An arginine sits on a loop of signal recognition particle 19 kDa protein, offering a positive charge beside a cluster of aromatic side chains. This protein, from an unclassified Candidatus Bathyarchaeota archaeon, was the target for a nanobody. Every structure and binding effect here was computed rather than measured, and could be mistaken.

Target: MMLASNSKSIMPTNRGRIMHKKDKIILWPIYFDAAKTRGQGRRVPKTLAVPSPRIDELKEAVERLGLKYEMLLEASYPKTPWLKTGALLIDRNEKKNDLVKKVAKQLLKLREKFSSK

Starting nanobody: QVQLVESGGGLVQAGGSLRLSCAASGFTFSILFPAWYRQAPGKEREWVAAIDVMFDDIKYADSVKGRFTISRDNAKNTVYLQMNSLKPEDTAVYYCYVISNGEYWGQGTQVTVSA

Backbone model:
């Protein structure tokens, strides 16, 4: 009763505090691929994309953002089921467009670092 | 316990229609990437249709475009495949596939299209 964590976290009786299902966001490397059209699966502008992004680069970008992730190493994006590019599952804690943009910017930084330094 | 249960398969004449359902139960995470695959006898499993839920984007294999429609009912946690203008080459076992906190496959439902 005196501790706020006792009453709020244990008894979600307030209708305005209905807990949603736990959410994940899936990130496919193709979302960030400058060599692909939006119809093919790119989800960012070409100016925020990189050619042929790999799952290990996506992992590094997510790690630099301090995000928790799980890898689906054998997953394939539809339309290219023969390419086992993998995907990342990220715990959702922000809007999808904000997260995707942050990851894209990190990917660009990683490609700049590797290409010149 | 996580389950995907397909239903709605069967025998139909060419030109007919079937609606497949995939009821998902036991999932504590949202379904992120529902899809349908199929496998004809002696052939490799092939992708048919998918929804990229995050971007509300629906994709179809070229062989089924204009004839098949994938959809979902979030309240029932169910994925559908409406199959119209069926052809004998659509004969296959159809599998429900989802990505949630991992990858999950249904057991499959047989669709047979007679000439």
């Amino acid at each position: 009763m005196m501790l706020a964590s006792n009453s709020k976290s244990i008894m979600p009786t307030n209708r305005g505090r209905i807990m949603h299902k736990k959410d994940k966001i899936i990130l496919w490397p193709i979302y960030f691929d400058a060599a692909k059209t939006r119809g093919q699966g790119r989800r960012v502008p070409k100016t925020l994309a990189v050619p042929s992004p790999r799952i290990d680069e996506l992992k590094e970008a997510v790690e630099r953002l301090g995000l928790k992730y799980e890898m689906l190493l054998e997953a394939s994006y539809p339309k290219t089921p023969w390419l086992k590019t993998g995907a990342l599952l990220i715990d959702r804690n922000e809007k999808k467009n904000d997260l995707v943009k942050k990851v894209a910017k990190q990917l660009l930084k990683l490609r700049e670092k590797f290409s010149s330094k | 316990q996580v389950q995907l249960v397909e239903s709605g398969g069967g025998l139909v004449q060419a030109g007919g229609s079937l609606r497949l359902s995939c009821a998902a139960s036991g999932f504590t995470f949202s379904i992120l990437f529902p899809a349908w695959y199929r496998q004809a006898p002696g052939k490799e499993r092939e992708w048919v249709a998918a929804i990229d839920v995050m971007f509300d984007d629906i994709k179809y294999a070229d062989s089924v475009k204009g004839r098949f429609t994938i959809s979902r009912d979030n309240a029932k946690n169910t994925v559908y495949l409406q199959m119209n203008s069926l052809k004998p080459e659509d004969t296959a076992v159809y599998y429900c596939y989802v990505i949630s906190n991992g990858e999950y496959w249904g057991q499959g439902t047989q669709v047979t299209v007679s000439a």

Numbering runs sequentially along each chain, with no antibody scheme. In the starting model, that arginine, target R43, formed salt bridges with binder D52 and D57 in CDR2. The binder's CDR1 lay along the target's K22 to I26 stretch and reached W28, while I99 in CDR3 met target I26, W28 and L72. Each variant was made from the best design so far, called the parent.

## L32V

The L32V form of the binder was predicted to grip the target about as tightly as the parent. In CDR1, leucine had rested against the target strand at K24, I25 and I26. The shorter valine kept only I26, while binder I99 picked up target L89, perhaps offsetting the loss. The parent stayed.

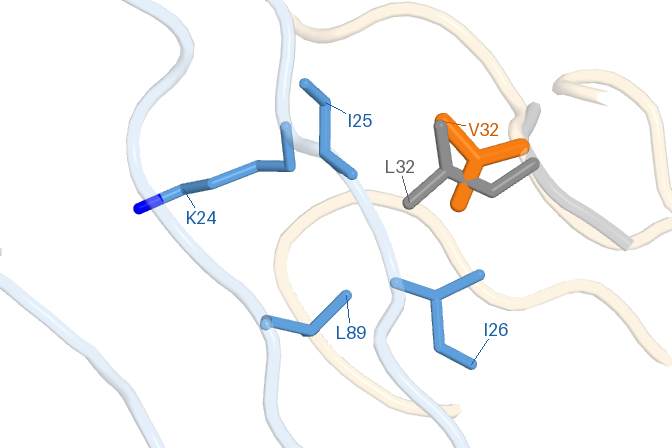
L32V beside target K24, I25, I26 and L89, with the old side chain gray, the new one orange and target residues blue. Each close-up shows one of several predicted models, with close polar atoms joined by dashes; the description keeps to bonds found in a majority of the models.

## D52F and M54R

Where D52F and M54R were made in CDR2, predicted affinity fell sharply, and the model could not place the binder reliably. D52 had bonded to target Y31 and R43, and M54 had nestled against target I25, Y31 and K96. Removing an acid and adding a positive charge probably suited this basic patch poorly. Both changes were dropped.

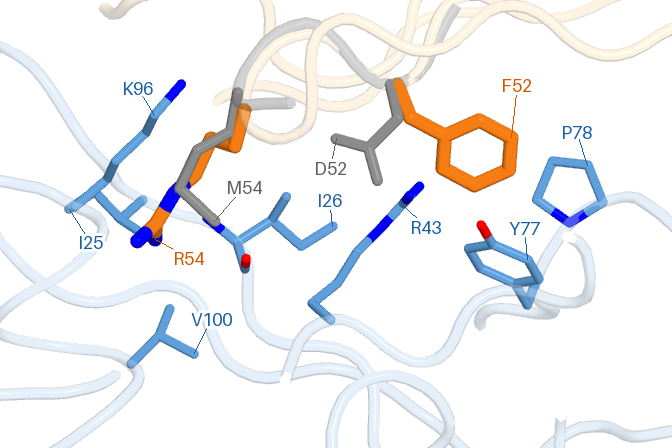
D52F and M54R laid onto the parent's pose, near target I25, R43, Y77 and K96.

## F29W and K59N

With F29W in CDR1 and K59N in CDR2, the binder's modelled hold stayed about the same. Tryptophan kept the phenylalanine's contacts with target K22 and K24 and added D23. Asparagine gave up the lysine's hydrogen bond to the backbone of target G39 but made one to K79. The exchanges seemed to balance, and neither was kept.

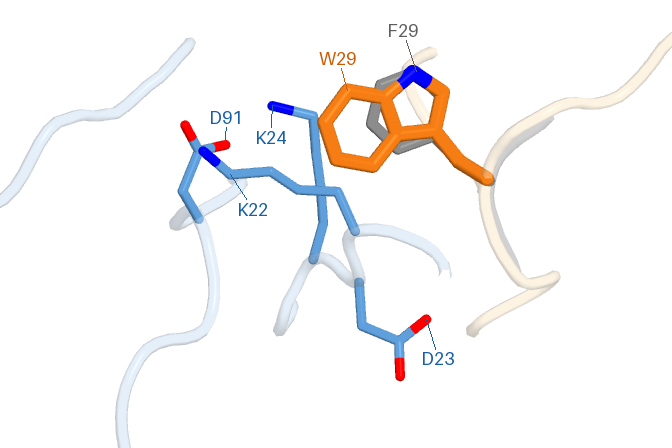
F29W with target K22, D23, K24 and D91.

## F29S and M54L

Given F29S and M54L, the variant was expected to fall short of the parent in binding. Serine only grazed target K22 and K24, whose long side chains had offered the ring a surface, and neighboring binder S30 lost its hydrogen bond to target D23. Leucine kept methionine's contacts with target I25 and K96 but missed Y31. Either loss could have mattered, and the parent stood.

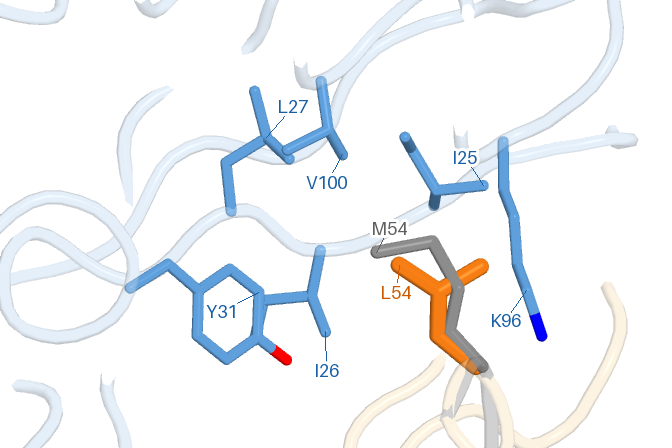
M54L among target I25, Y31, K96 and V100.

## T28S

The predicted interaction was essentially unaffected by T28S in CDR1. Threonine had only brushed target K21 and K22, whereas serine lay against H20, and the binder's framework W47 gained target P81. These contacts brought no clear advantage, so threonine stayed.

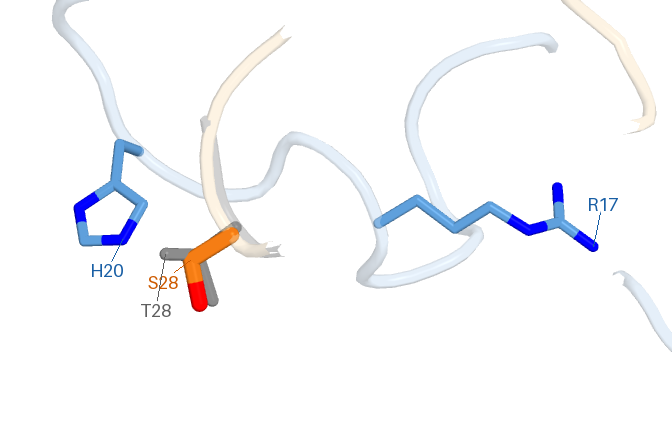
T28S near target R17 and H20, with the old binder laid onto the new pose.

## F33A and S100D

Computed affinity decreased following F33A in CDR1 and S100D in CDR3. F33 had filled the space against target W28, Y77 and P78, where alanine made no lasting contact. Binder position 100 stayed marginal with either residue, and the S30 bond to target D23 disappeared. The missing ring was the likelier cause, though the pairing left that unproven. Neither change was kept.

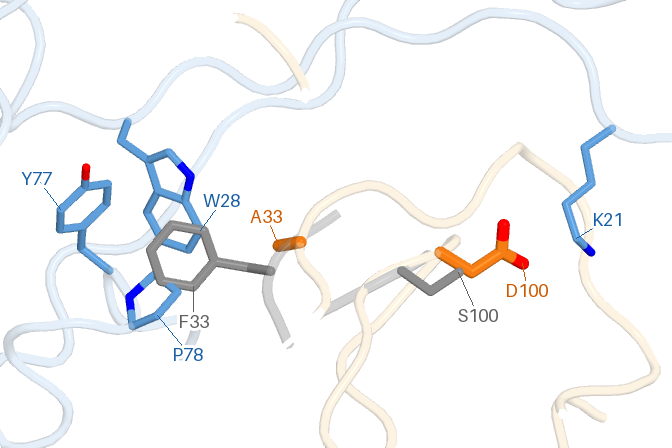
F33A and S100D, with target K21, W28, Y77 and P78.

## D52M and S100G

The form carrying D52M and S100G was predicted to grip far less tightly, and no dependable pose emerged. Methionine could not replace the aspartate's salt bridge to target R43 or its hydrogen bond to Y31. Binder S100 had only skimmed target K24 and L89, so suspicion fell on the lost acid, although glycine might also have loosened CDR3. The variant was discarded.

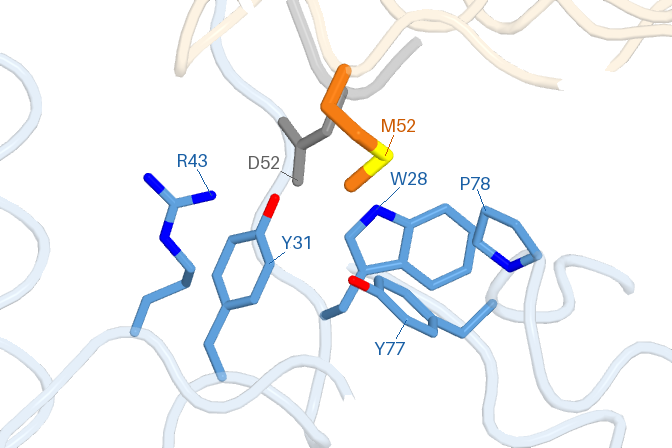
D52M facing target W28, Y31, R43 and Y77.

## F55D and K59Q

Where F55D and K59Q were made in CDR2, modelled affinity dropped steeply, leaving the binder's position uncertain. F55 had leaned on target Y31 and R43, and K59 had reached target G39 and K79. Even near an arginine, a small acid was plausibly a poor substitute for a broad ring, though glutamine may have shared the blame. The parent remained.

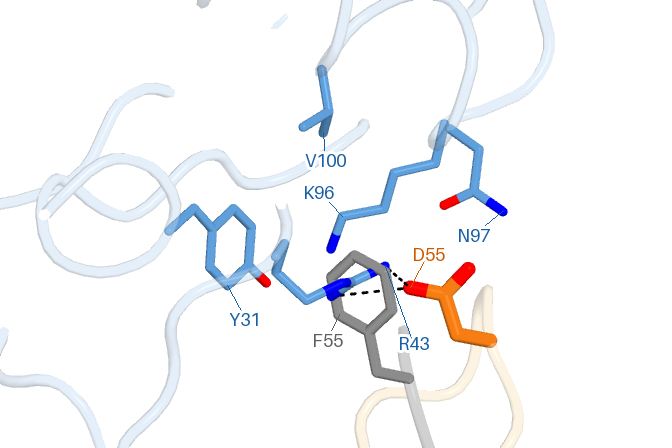
F55D near target Y31, R43, K96 and V100.

## D52I and K59E

With D52I and K59E present, the predicted hold loosened. Isoleucine touched target Y77 but abandoned the aspartate's bonds to Y31 and R43. Glutamate at binder position 59 traded the bond to target G39 for a salt bridge with R43. That replacement acid may explain why the complex still held a pose, but the pair was not adopted.

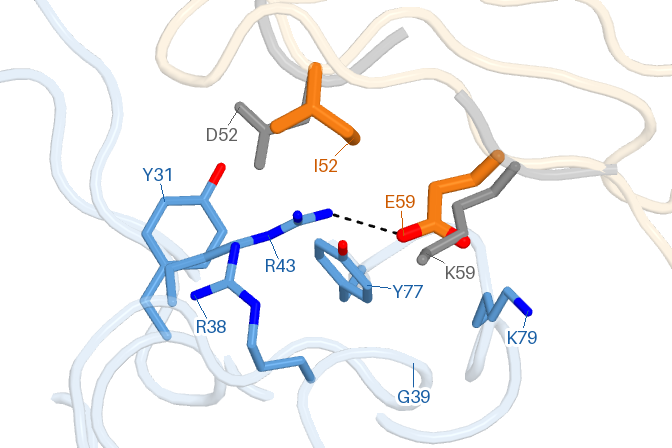
D52I and K59E with target Y31, G39, R43, Y77 and K79.

## D52E and F55W

Given D52E and F55W, the variant was expected to surpass the parent in binding. Glutamate preserved the salt bridge to target R43 and the hydrogen bond to Y31, and its extra reach added a hydrogen bond to Y77 and contact with both rings. Tryptophan still lay against target R43 and now met V100 instead of Y31. Either change could have helped, and together they made the new parent.

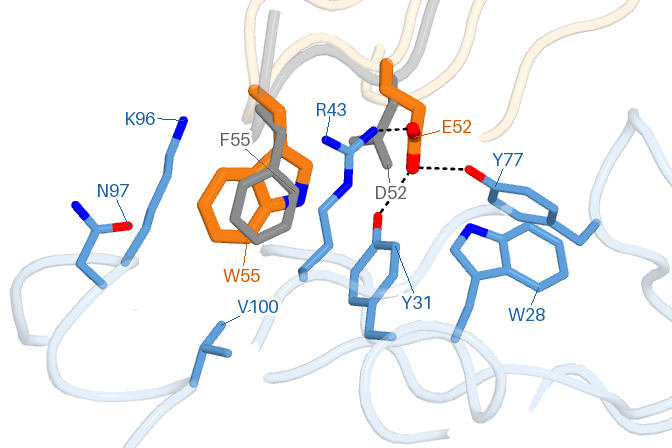
D52E and F55W among target Y31, R43, Y77 and V100.

## L32F

The modelled interaction suffered with L32F. In this parent, leucine contacted target K24 and I26, and phenylalanine added I25 and L89. However, binder S30 lost its hydrogen bond to target D23, suggesting that the bulkier ring nudged CDR1 out of place. Leucine was retained.

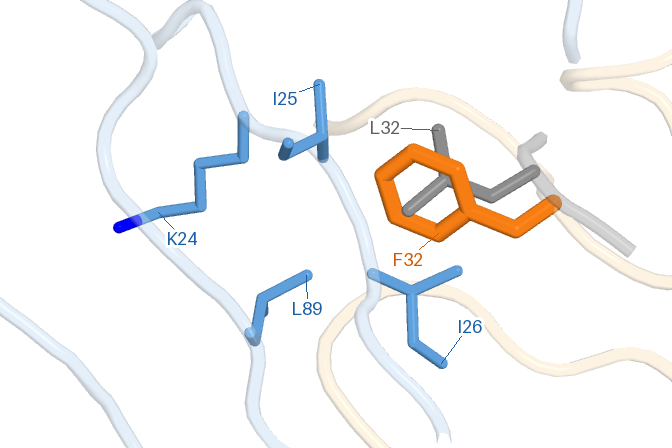
L32F against target K24, I25, I26 and L89.

## E52W and G102F

Predicted affinity decreased greatly following E52W and, in CDR3, G102F, with no trustworthy placement of the binder. Tryptophan removed the acid that had linked target Y31, Y77 and R43, and probably crowded that polar spot. Phenylalanine added bulk where glycine had just brushed target L72 and L89. Both were rejected.

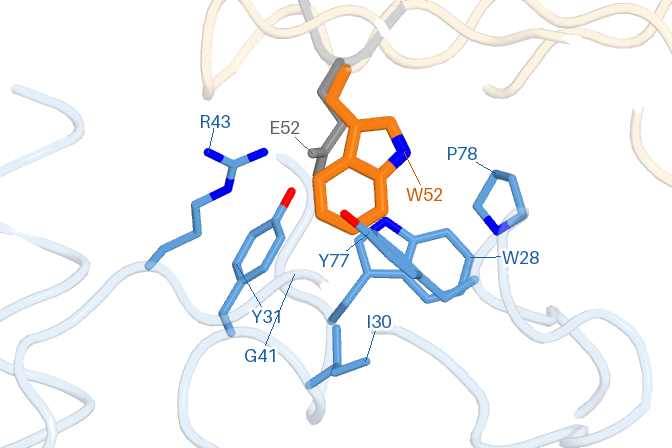
E52W laid onto the parent's pose, near target W28, Y31, R43 and Y77.

## F33G and E52Q

The F33G and E52Q form was predicted to grip much more weakly, and the model settled on no convincing complex. Glycine removed the ring that had met target W28, Y77 and P78. Glutamine had glutamate's shape but no charge to pair with target R43. These effects could not be separated, and the parent stayed.

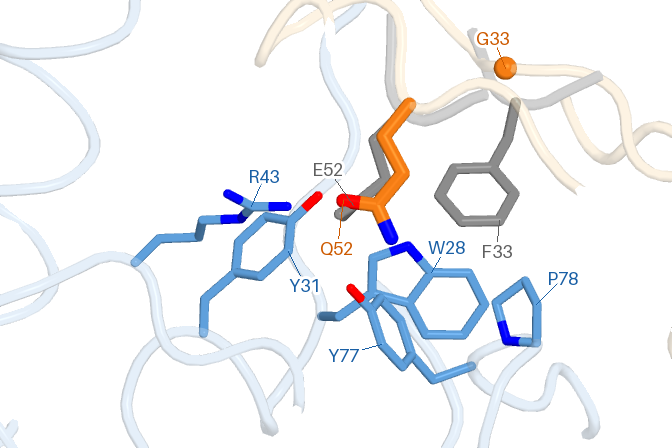
F33G and E52Q laid onto the parent's pose, with target W28, Y31, R43 and P78.

## F29Y and E103Q

Where F29Y and, in CDR3, E103Q were made, predicted affinity climbed. Tyrosine kept the same partners, target K22 and K24. Glutamate had rested on target A75, whereas glutamine lay against L72 and hydrogen bonded to the L73 backbone. A neutral amide may have suited that greasy edge better, though tyrosine could also have contributed. Binder F33 lost touch with target Y77, but this variant became the parent.

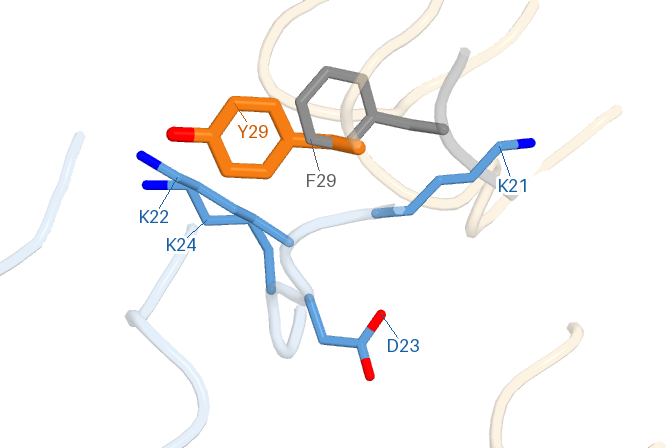
F29Y alongside target K21, K22, D23 and K24.

## F27W and L32H

With F27W and L32H in CDR1, the computed hold loosened greatly. Binder position 27 made no persistent target contact before or after. Histidine kept leucine's contact with target K24 and added a hydrogen bond to its backbone, while binder Y29 lost K24. The contacts did not explain so large a drop, though a polar ring may have fitted the hydrophobic strand poorly. Neither change was kept.

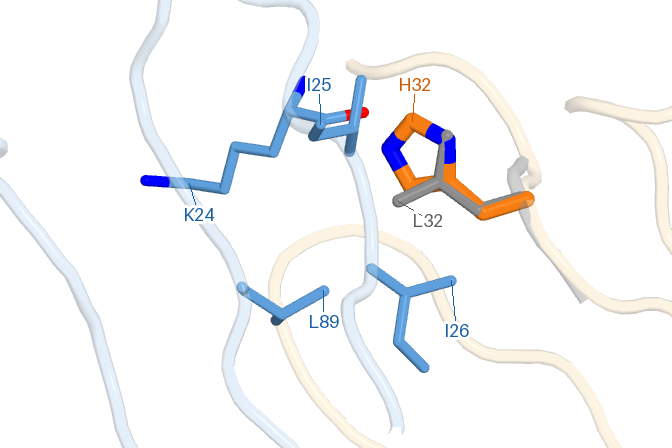
L32H beside target K24, I25, I26 and L89.

## T28E and F33A

Given T28E and F33A, the variant was expected to bind less well than the parent. In this parent, T28 made a backbone hydrogen bond with target K22, which glutamate lost. Alanine gave up target W28 and P78 and only grazed I26. Binder S30 also let go of target D23, and binder K59 of Y77 and K79. Alanine again seemed too small, and the pair was dropped.

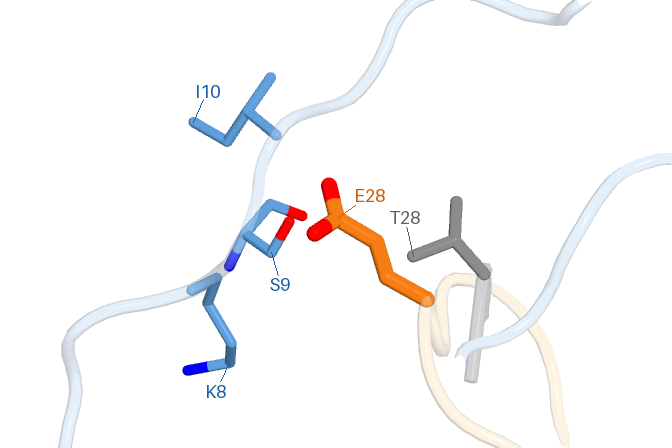
T28E with target K8, S9 and I10.

## F33L

The predicted interaction benefited from F33L. Leucine kept the phenylalanine's contacts with target W28 and P78 and added I26. Its branched side chain apparently fitted this hydrophobic spot better than a flat ring did. Made alone, the change could take the credit, and it was carried forward.

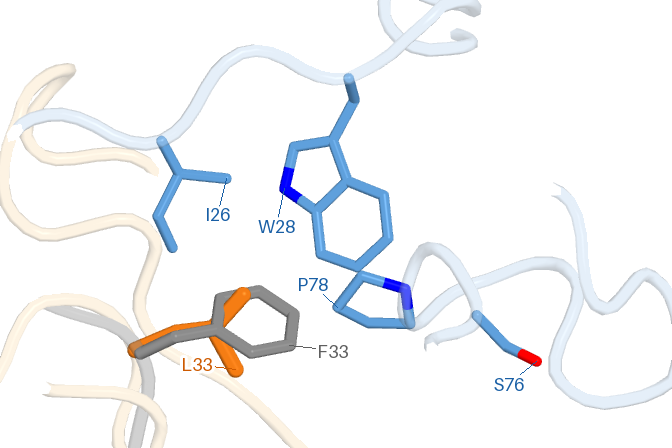
L33 replacing F33 among target I26, W28, S76 and P78.

## T28I and G102P

Modelled affinity decreased following T28I and G102P. Both binder positions touched the target only lightly before and after, yet the pose shifted. Binder Y29 lost target K22 and K24, and S30 lost D23, while binder N101 gained target L89. Proline may have reshaped CDR3, or isoleucine may have disturbed CDR1. The parent was kept.

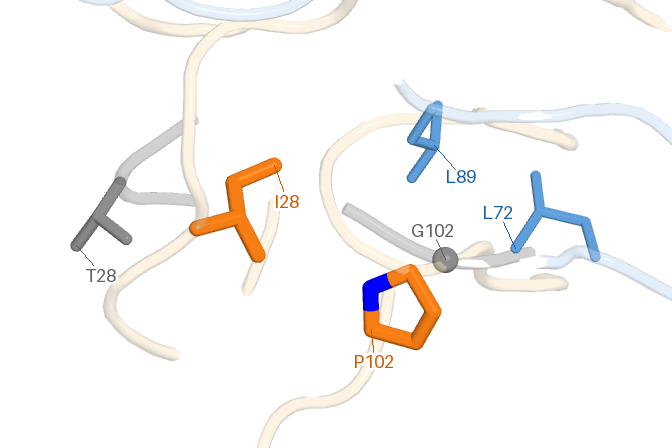
T28I and G102P, with target L72 and L89.

## What this target wants

The best design carried F29Y, F33L, D52E, F55W and E103Q. It was predicted to bind far better than the starting nanobody, with a confidently modelled interface.

Final nanobody: QVQLVESGGGLVQAGGSLRLSCAASGFTYSILLPAWYRQAPGKEREWVAAIEVMWDDIKYADSVKGRFTISRDNAKNTVYLQMNSLKPEDTAVYYCYVISNGQYWGQGTQVTVSA

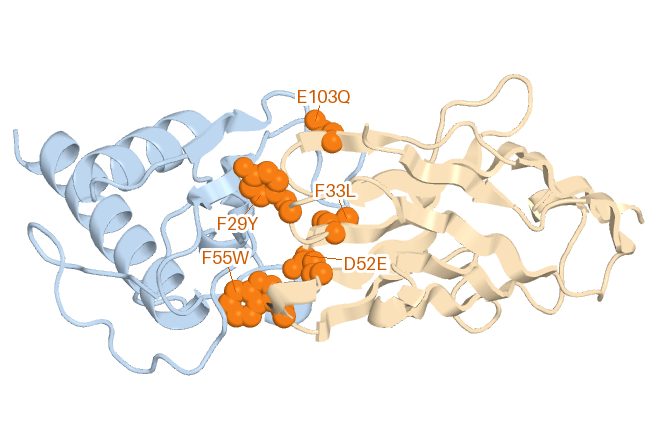
The final complex, with the target pale blue, the binder pale orange and side chains that differ from the start as orange spheres.

In CDR2, the predictions favored an acid at binder position 52, with the best design's glutamate linking target R43, Y31 and Y77. Around it, they favored a large aromatic at 55 and retained M54 against target I25 and K96, and D57 against R43.

In CDR1, they favored an aromatic at binder position 29 along target K22 and K24, a modest aliphatic side chain at 32, and leucine at 33 against target I26, W28 and P78. Binder I99, and W47 and A50 against target P78, completed the hydrophobic contact, with glutamine at 103 beside target L72.

The predictions argued against removing the acid at binder position 52, shrinking 33 to alanine or glycine, or putting a ring at 32, although most of that evidence came from paired changes. They also favored leaving the bond from binder S30 to target D23 undisturbed, since its loss repeatedly accompanied weaker predicted binding.